The starting design was a 94-residue minibinder that rested its first and third helices against the target, an HTH merR-type domain-containing protein from Actinomycetota.

Target sequence: MRRPHGTDGYLISEVVALTGLSAHTLRWYERIGLTPHIDRSHTGQRRYRDHDLSWLHFLNKLRLTGMPVADMVRYAELARAGDHTRDQRRELLEAHRENVRRQLDDLRDSLTVLDHKIAFYAGPCGSRETA

Starting design: SLPGETPAQKSARIAAMLRGQVETFIAIAAQLLREVLPKATPDQRERTLSLISQLAVLKAKAEKAKTPDEYRALYDQLADLFDKAADIFIEQNQ

Co-folded model of the target and the binder:
């Protein structure tokens, strides 16, 4: 069942509960252009829509995978400008994907080293390193 | 409040929620400060290094915090730090 606020959107306190982002972080996102068009009620209260929540989820994934804030702002600007920027947006995400793939490769290499070390300690004479 | 929740259970639930918000706030601030530092002018570098030091202190306090009120107090200090970090970012990306 829909909440009583379904037609009015979400209050900032509800967005905090749903996303785990603080109210100050959400206001800061507006200030730097990550969420530039949050609706306001007649009393001036922020009203987040479902598309704003989907957008915040996407931004969180970009941030957690290490996309620089400046690149996230650029992506937001391109998305706001309309469909003619789709290729530019794709290029930004492709560049970030290559960075993420490099991080995964580094982790895979680290995991291989760790597995080797664990296997050594599990062997007949393991776990007695002098250094 | 949740049905059947004691005041102590409510306080622990609220503290856990606030801790998550504070930890995310710290992580975003740290990411921002790392991003602005390589491009910093001498003035911005001094400001950024000061904020990094302040953030380290606040992070240590957050690791020891237990109550909702402790997290709320940390939130206020983090908000001030965040605004100063945001000023540097905006200066670099005008």
């Amino acid at each position: 069942m829909r909440r009583p606020h379904g037609t009015d959107g979400y209050l900032i306190s509800e967005v905090v509960a749903l996303t785990g982002l603080s109210a100050h972080t959400l206001r800061w996102y507006e200030r730097i252009g990550l969420t530039p068009h949050i609706d306001r009620s007649h009393t001036g209260q922020r009203r987040y829509r479902d598309h704003d929540l989907s957008w915040l989820h996407f931004l969180n994934k970009l941030r957690l995978t290490g996309m620089p804030v400046a690149d996230m702002v650029r992506y937001a600007e391109l998305a706001r400008a309309g469909d003619h920027t789709r290729d530019q947006r794709r290029e930004l995400l492709e560049a970030h994907r290559e960075n993420v793939r490099r991080q995964l490769d580094d982790l895979r290499d680290s995991l291989t080293v760790l597995d080797h070390k664990i296997a050594f300690y599990a062997g007949p004479c393991g776990s007695r390193e002098t250094a | 409040s949740l049905p059947g929740e004691t005041p102590a259970q409510k306080s622990a639930r609220i503290a856990a929620m606030l801790r998550g918000q504070v930890e995310t706030f710290i992580a975003i601030a740290a990411q921002l400060l790392r991003e602005v530092l390589p491009k910093a002018t001498p003035d911005q570098r001094e400001r950024t290094l000061s904020l990094i030091s302040q953030l380290a202190v606040l992070k240590a306090k957050a690791e020891k915090a237990k109550t909702p009120d402790e997290y709320r107090a940390l939130y206020d200090q983090l908000a001030d730090l965040f605004d100063k970090a945001a000023d540097i970012f905006i200066e670099q990306n005008q």

On binder helix 1, Ile28 and Leu32 lay against target Trp28, and Glu35 hydrogen-bonded to the target backbone at Val69 and Ala70. On helix 3, Tyr75 met target Ser22 and His24, Phe82 touched Trp28, Asp87 paired with target Arg31, and Phe89 covered a hydrophobic patch around target Val73. All structures here, and every gain, loss or tie, come from calculation rather than measurement. Each mutant carried one swap in the binder and was compared with the incumbent, the best design so far.

## Asn93 to Arg

Swapping Asn93 to Arg increased predicted affinity. On helix 3, the asparagine had only grazed target Ala70, whereas arginine lay against target Val73 and formed a salt bridge with Glu77. Its reach and positive charge probably suited this acidic neighborhood, and the swap was kept.

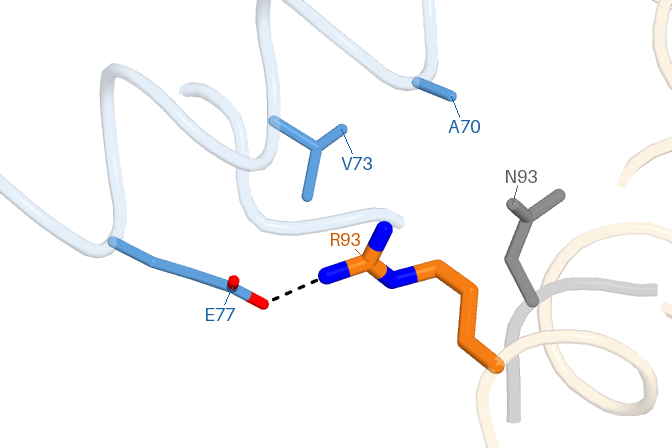
Asn93 to Arg, with the old side chain gray, the new one orange, and target Ala70, Val73 and Glu77 blue. These views use one predicted model apiece and draw its polar contacts as dashes; the text counts only contacts that most of the models share.

## Arg93 to Phe

Arg93 to Phe was disfavored by the calculation. The ring touched target Ala70 and Val73 but gave up the salt bridge to Glu77. A purely nonpolar group seemed less suitable beside that carboxylate, and arginine stayed.

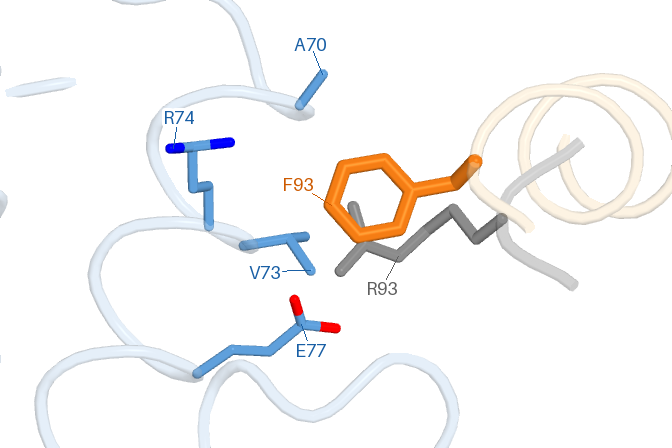
Arg93 to Phe beside target Ala70, Val73, Arg74 and Glu77.

## Thr24 to Gln

Changing Thr24 to Gln left predicted affinity about the same. This helix 1 position traded glancing contacts with target Leu21 and Arg63 for equally faint ones with Thr19, Gly20 and Leu21, while binder Ile90 lost touch with target Ile32. The incumbent stood.

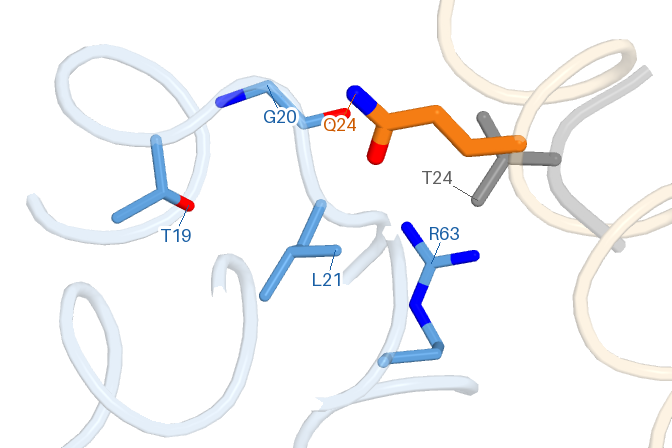
Thr24 to Gln near target Thr19, Gly20, Leu21 and Arg63.

## Ile28 to Val

The Ile28 to Val mutant underperformed in silico. Valine, one carbon smaller, still reached target Arg63 from helix 1 but no longer met target Trp28. Hydrogen bonds from binder Tyr75 and Asp83 also disappeared. The longer side chain probably filled the space beside the indole better, and it was retained.

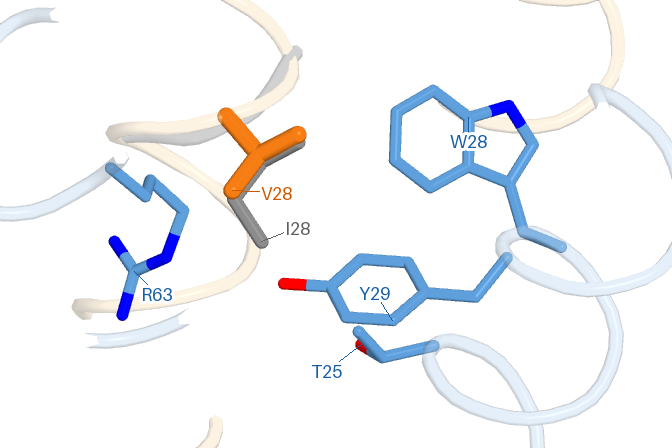
Ile28 to Val among target Thr25, Trp28, Tyr29 and Arg63.

## Glu35 to Met

With Glu35 to Met, predicted affinity decreased sharply. Glutamate had rested on target Pro68 and Val69 and hydrogen-bonded to the backbone of Val69 and Ala70. The mutant could not be placed reliably, perhaps because a thioether is a poor substitute for a carboxylate as a partner for backbone NH groups. It was discarded.

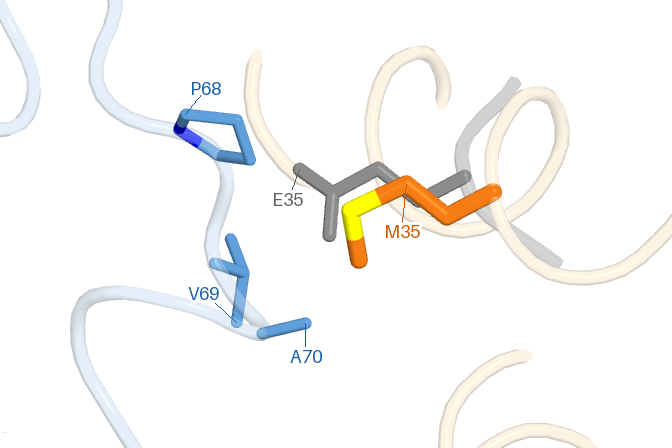
Glu35 to Met with target Pro68, Val69 and Ala70.

## Glu35 to Lys

Glu35 to Lys gave a far poorer predicted binder, again without a dependable binding geometry. Lysine reverses the charge and cannot accept hydrogen bonds when protonated, so it presumably could not engage the same target backbone. Glutamate remained.

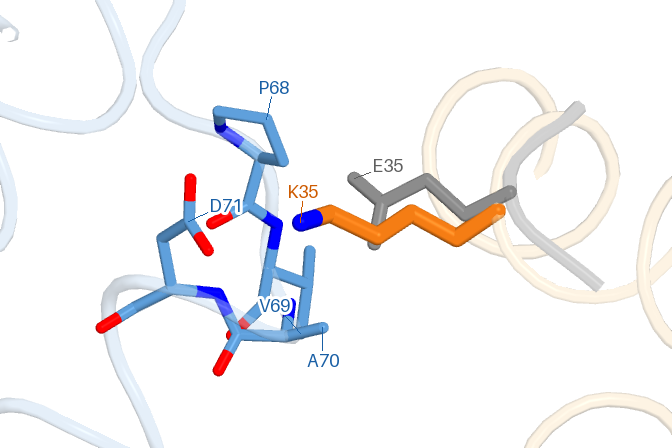
Glu35 to Lys, laid onto the earlier design's pose, with target Pro68, Val69, Ala70 and Asp71.

## Phe82 to Met

The calculation favored Phe82 to Met. Phenylalanine had touched target His24 and Trp28; the new residue kept the Trp28 contact and added a hydrogen bond to it involving the backbone. Binder Ile28 also reached target Tyr29, although Tyr75 lost its hydrogen bond to His24 and Ile90 left target Ile32. A flexible chain may have let helix 3 settle better against the indole. This mutant became the incumbent.

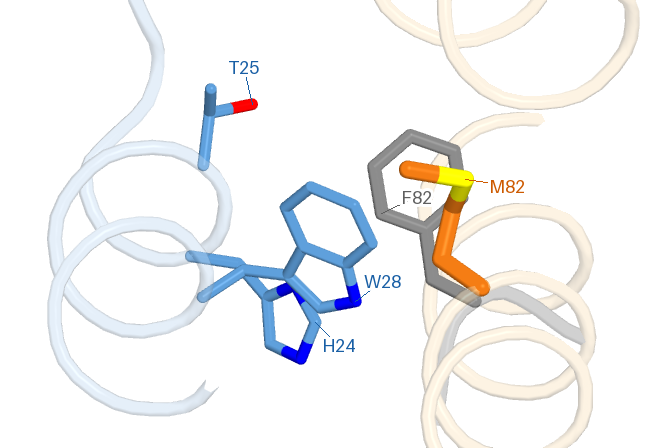
Phe82 to Met beside target His24, Thr25 and Trp28.

## Tyr75 to Ala

Tyr75 to Ala outperformed the incumbent in silico. Tyrosine had leaned on target Ser22 and His24, with hydrogen bonds to Ser22 and the Thr25 backbone, while alanine scarcely reached His24. Elsewhere, binder Asp76 gained a hydrogen bond to His24, Ala86 met target Arg31, and Phe89 lost target Val69. Removing bulk may have helped neighboring residues engage, though the contacts do not fully explain the gain. The swap was carried forward.

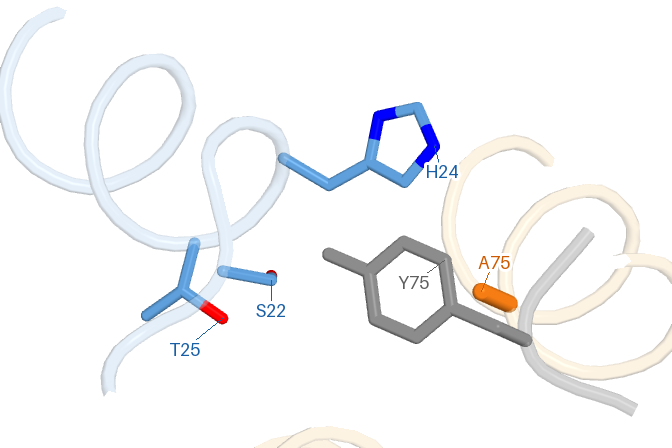
Tyr75 to Ala near target Ser22, His24 and Thr25.

## Asp87 to Leu

Predicted affinity decreased on changing Asp87 to Leu. The salt bridge from this helix 3 position to target Arg31 vanished, and leucine found no lasting partner. Lost charge pairing was the likeliest cause, although contacts also shifted on helix 1. Aspartate was kept.

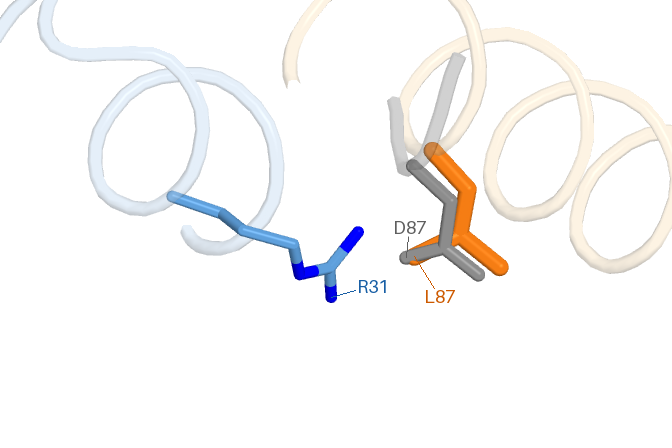
Asp87 to Leu with target Arg31.

## Ala86 to Gly

Ala86 to Gly was neutral in the calculation. Without its methyl group, this helix 3 residue only brushed target Trp28 and Arg31, against which alanine had rested. New hydrogen bonds from binder Ala79 and Asp83 to target His24 may have compensated. The swap was not adopted.

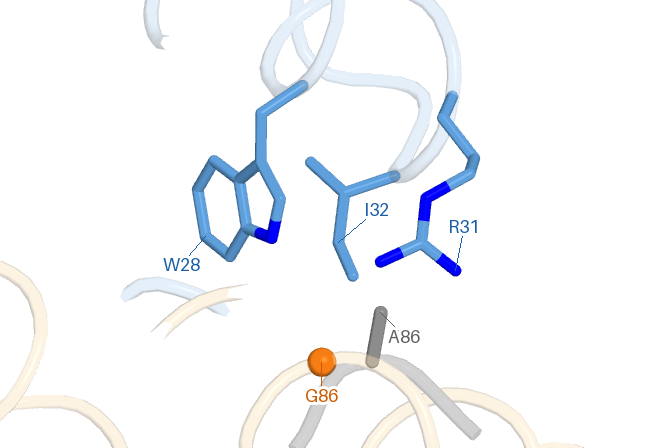
Ala86 to Gly beside target Trp28, Arg31 and Ile32.

## Thr24 to Glu

The Thr24 to Glu mutant roughly tied with the incumbent in silico. Where threonine had hardly engaged, glutamate lay against target Leu21 and Thr25 and hydrogen-bonded to Ser22 and Thr25. However, binder Gln21 and Phe25 lost some packing. Those losses, or the cost of stripping water from a carboxylate, may have cancelled the benefit. Threonine stayed.

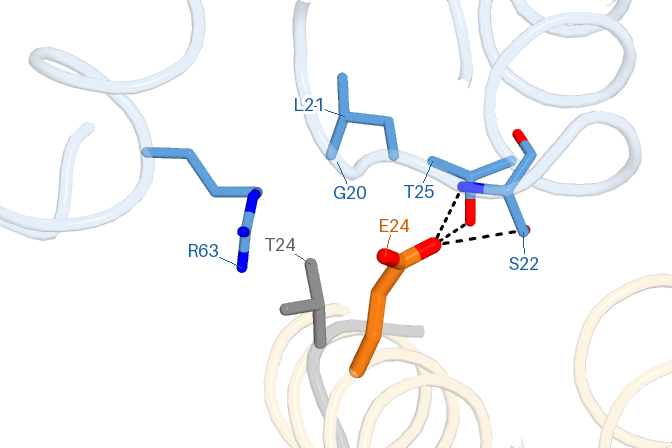
Thr24 to Glu among target Gly20, Leu21, Ser22, Thr25 and Arg63.

## Glu35 to Val

Glu35 to Val was strongly disfavored by the calculation. Valine touched target Ala70 but made none of glutamate's backbone hydrogen bonds, and the binder shifted on the target. Together with methionine and lysine, this suggested that the carboxylate anchored helix 1. The incumbent was unchanged.

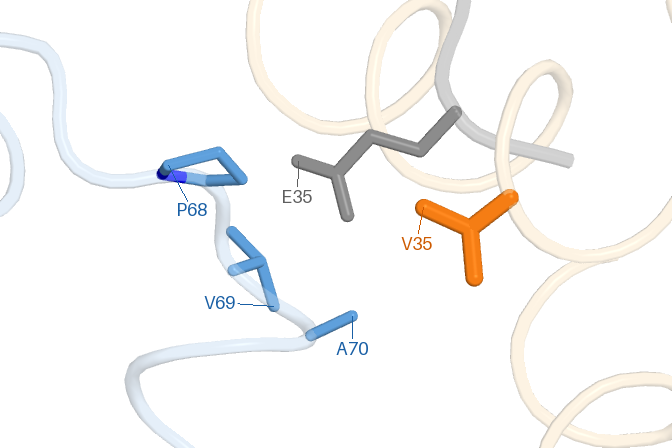
Glu35 to Val with target Pro68, Val69 and Ala70.

## Phe25 to Met

Swapping Phe25 to Met produced a better predicted binder. On helix 1, the ring had contacted target His24, Thr25 and Trp28, whereas methionine kept only His24. Binder Ala86 also lost target Arg31. These losses do not explain the improvement, though a flexible chain may have fitted with less strain. The mutant took over as incumbent.

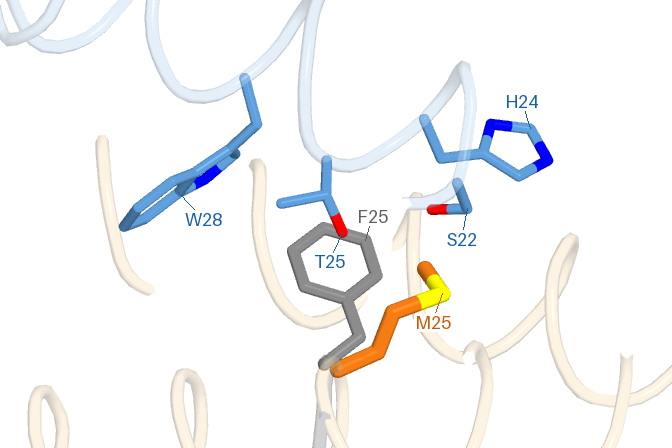
Phe25 to Met near target Ser22, His24, Thr25 and Trp28.

## Leu32 to Gly

Leu32 to Gly made little difference to predicted affinity. Leucine's packing against target Trp28 and Val69 disappeared, but on helix 3, binder Ala86, Phe89 and Arg93 picked up target Arg31, Val69 and Val73, respectively. That may have offset the gap on helix 1. Leucine was retained.

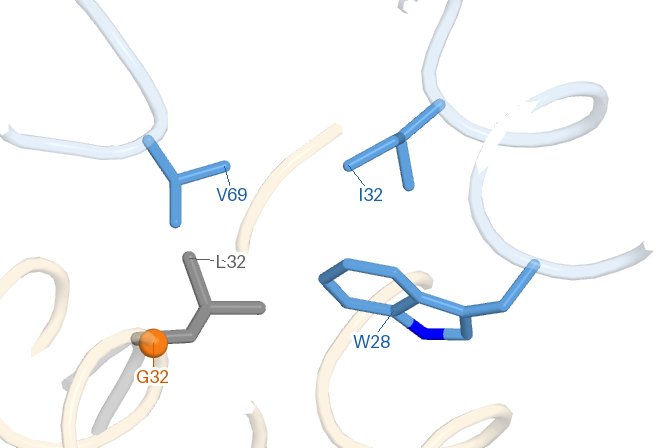
Leu32 to Gly beside target Trp28, Ile32 and Val69.

## Asp76 to Tyr

The calculation was indifferent to Asp76 to Tyr. Tyrosine gave up the hydrogen bond to target His24 and made no persistent contact. Binder Met25 also left His24, but Met82 and Asp83 engaged it, suggesting that the histidine could accept alternative partners. The swap was set aside.

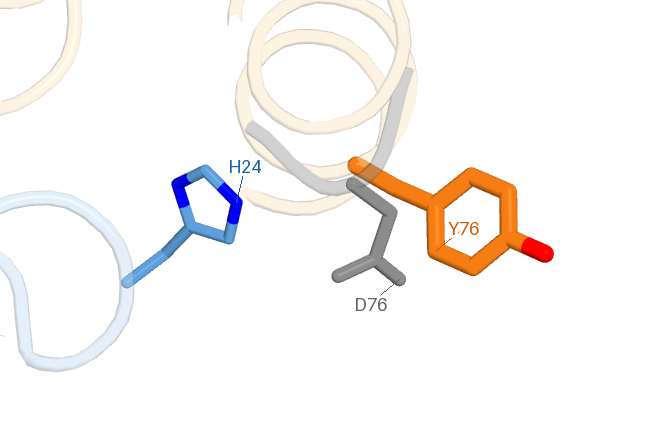
Asp76 to Tyr with target His24.

## Arg93 to His

Arg93 to His yielded a comparable predicted binder. Histidine rested on target Ala70 without the Glu77 salt bridge, and binder Phe89 regained target Val69. The bridge thus appeared dispensable in this background, and histidine's polarity may explain why it was tolerated where phenylalanine had not been. Arginine remained.

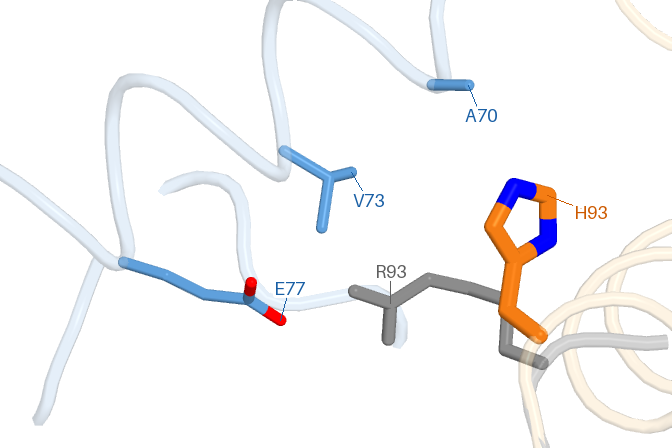
Arg93 to His beside target Ala70, Val73 and Glu77.

## The final design and the target's preferences

The best design combined Phe25 to Met, Tyr75 to Ala, Phe82 to Met and Asn93 to Arg. It was a far better predicted binder than the start, with a confidently modelled interface.

Final design: SLPGETPAQKSARIAAMLRGQVETMIAIAAQLLREVLPKATPDQRERTLSLISQLAVLKAKAEKAKTPDEYRALADQLADLMDKAADIFIEQRQ

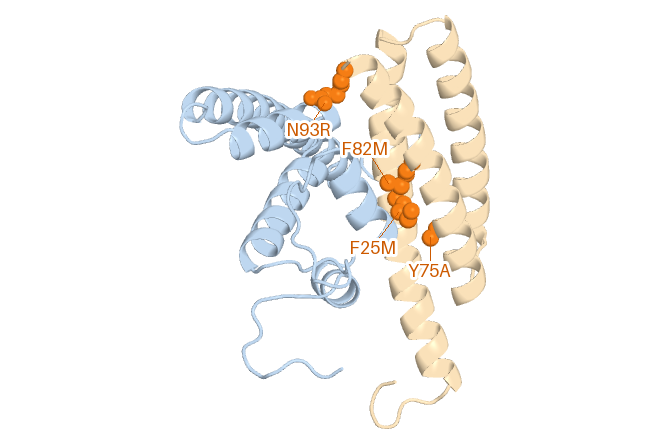
The whole final complex, with the target pale blue, the binder pale orange, and side chains that differ from the start as orange spheres.

Above all, the predictions favored glutamate at binder position 35, facing the target backbone at Val69 and Ala70. Around target Trp28 and His24, they favored fit over bulk: isoleucine at binder position 28, methionine at 25 and 82, and alanine at 75. They also preferred aspartate at 87 opposite target Arg31, and arginine or histidine at 93 near target Glu77. Binder Phe89 covered target Ile32, Ala70 and Val73, but was never varied.

Binder positions 24, 32, 76 and 86 tolerated the individual swaps tried, and extra contacts did not reliably raise predicted affinity. The calculations argued against shortening binder Ile28, restoring aromatic rings at 25, 75 or 82, placing nonpolar groups at 87 or 93, and, most strongly, replacing Glu35 with a hydrophobic or positive side chain.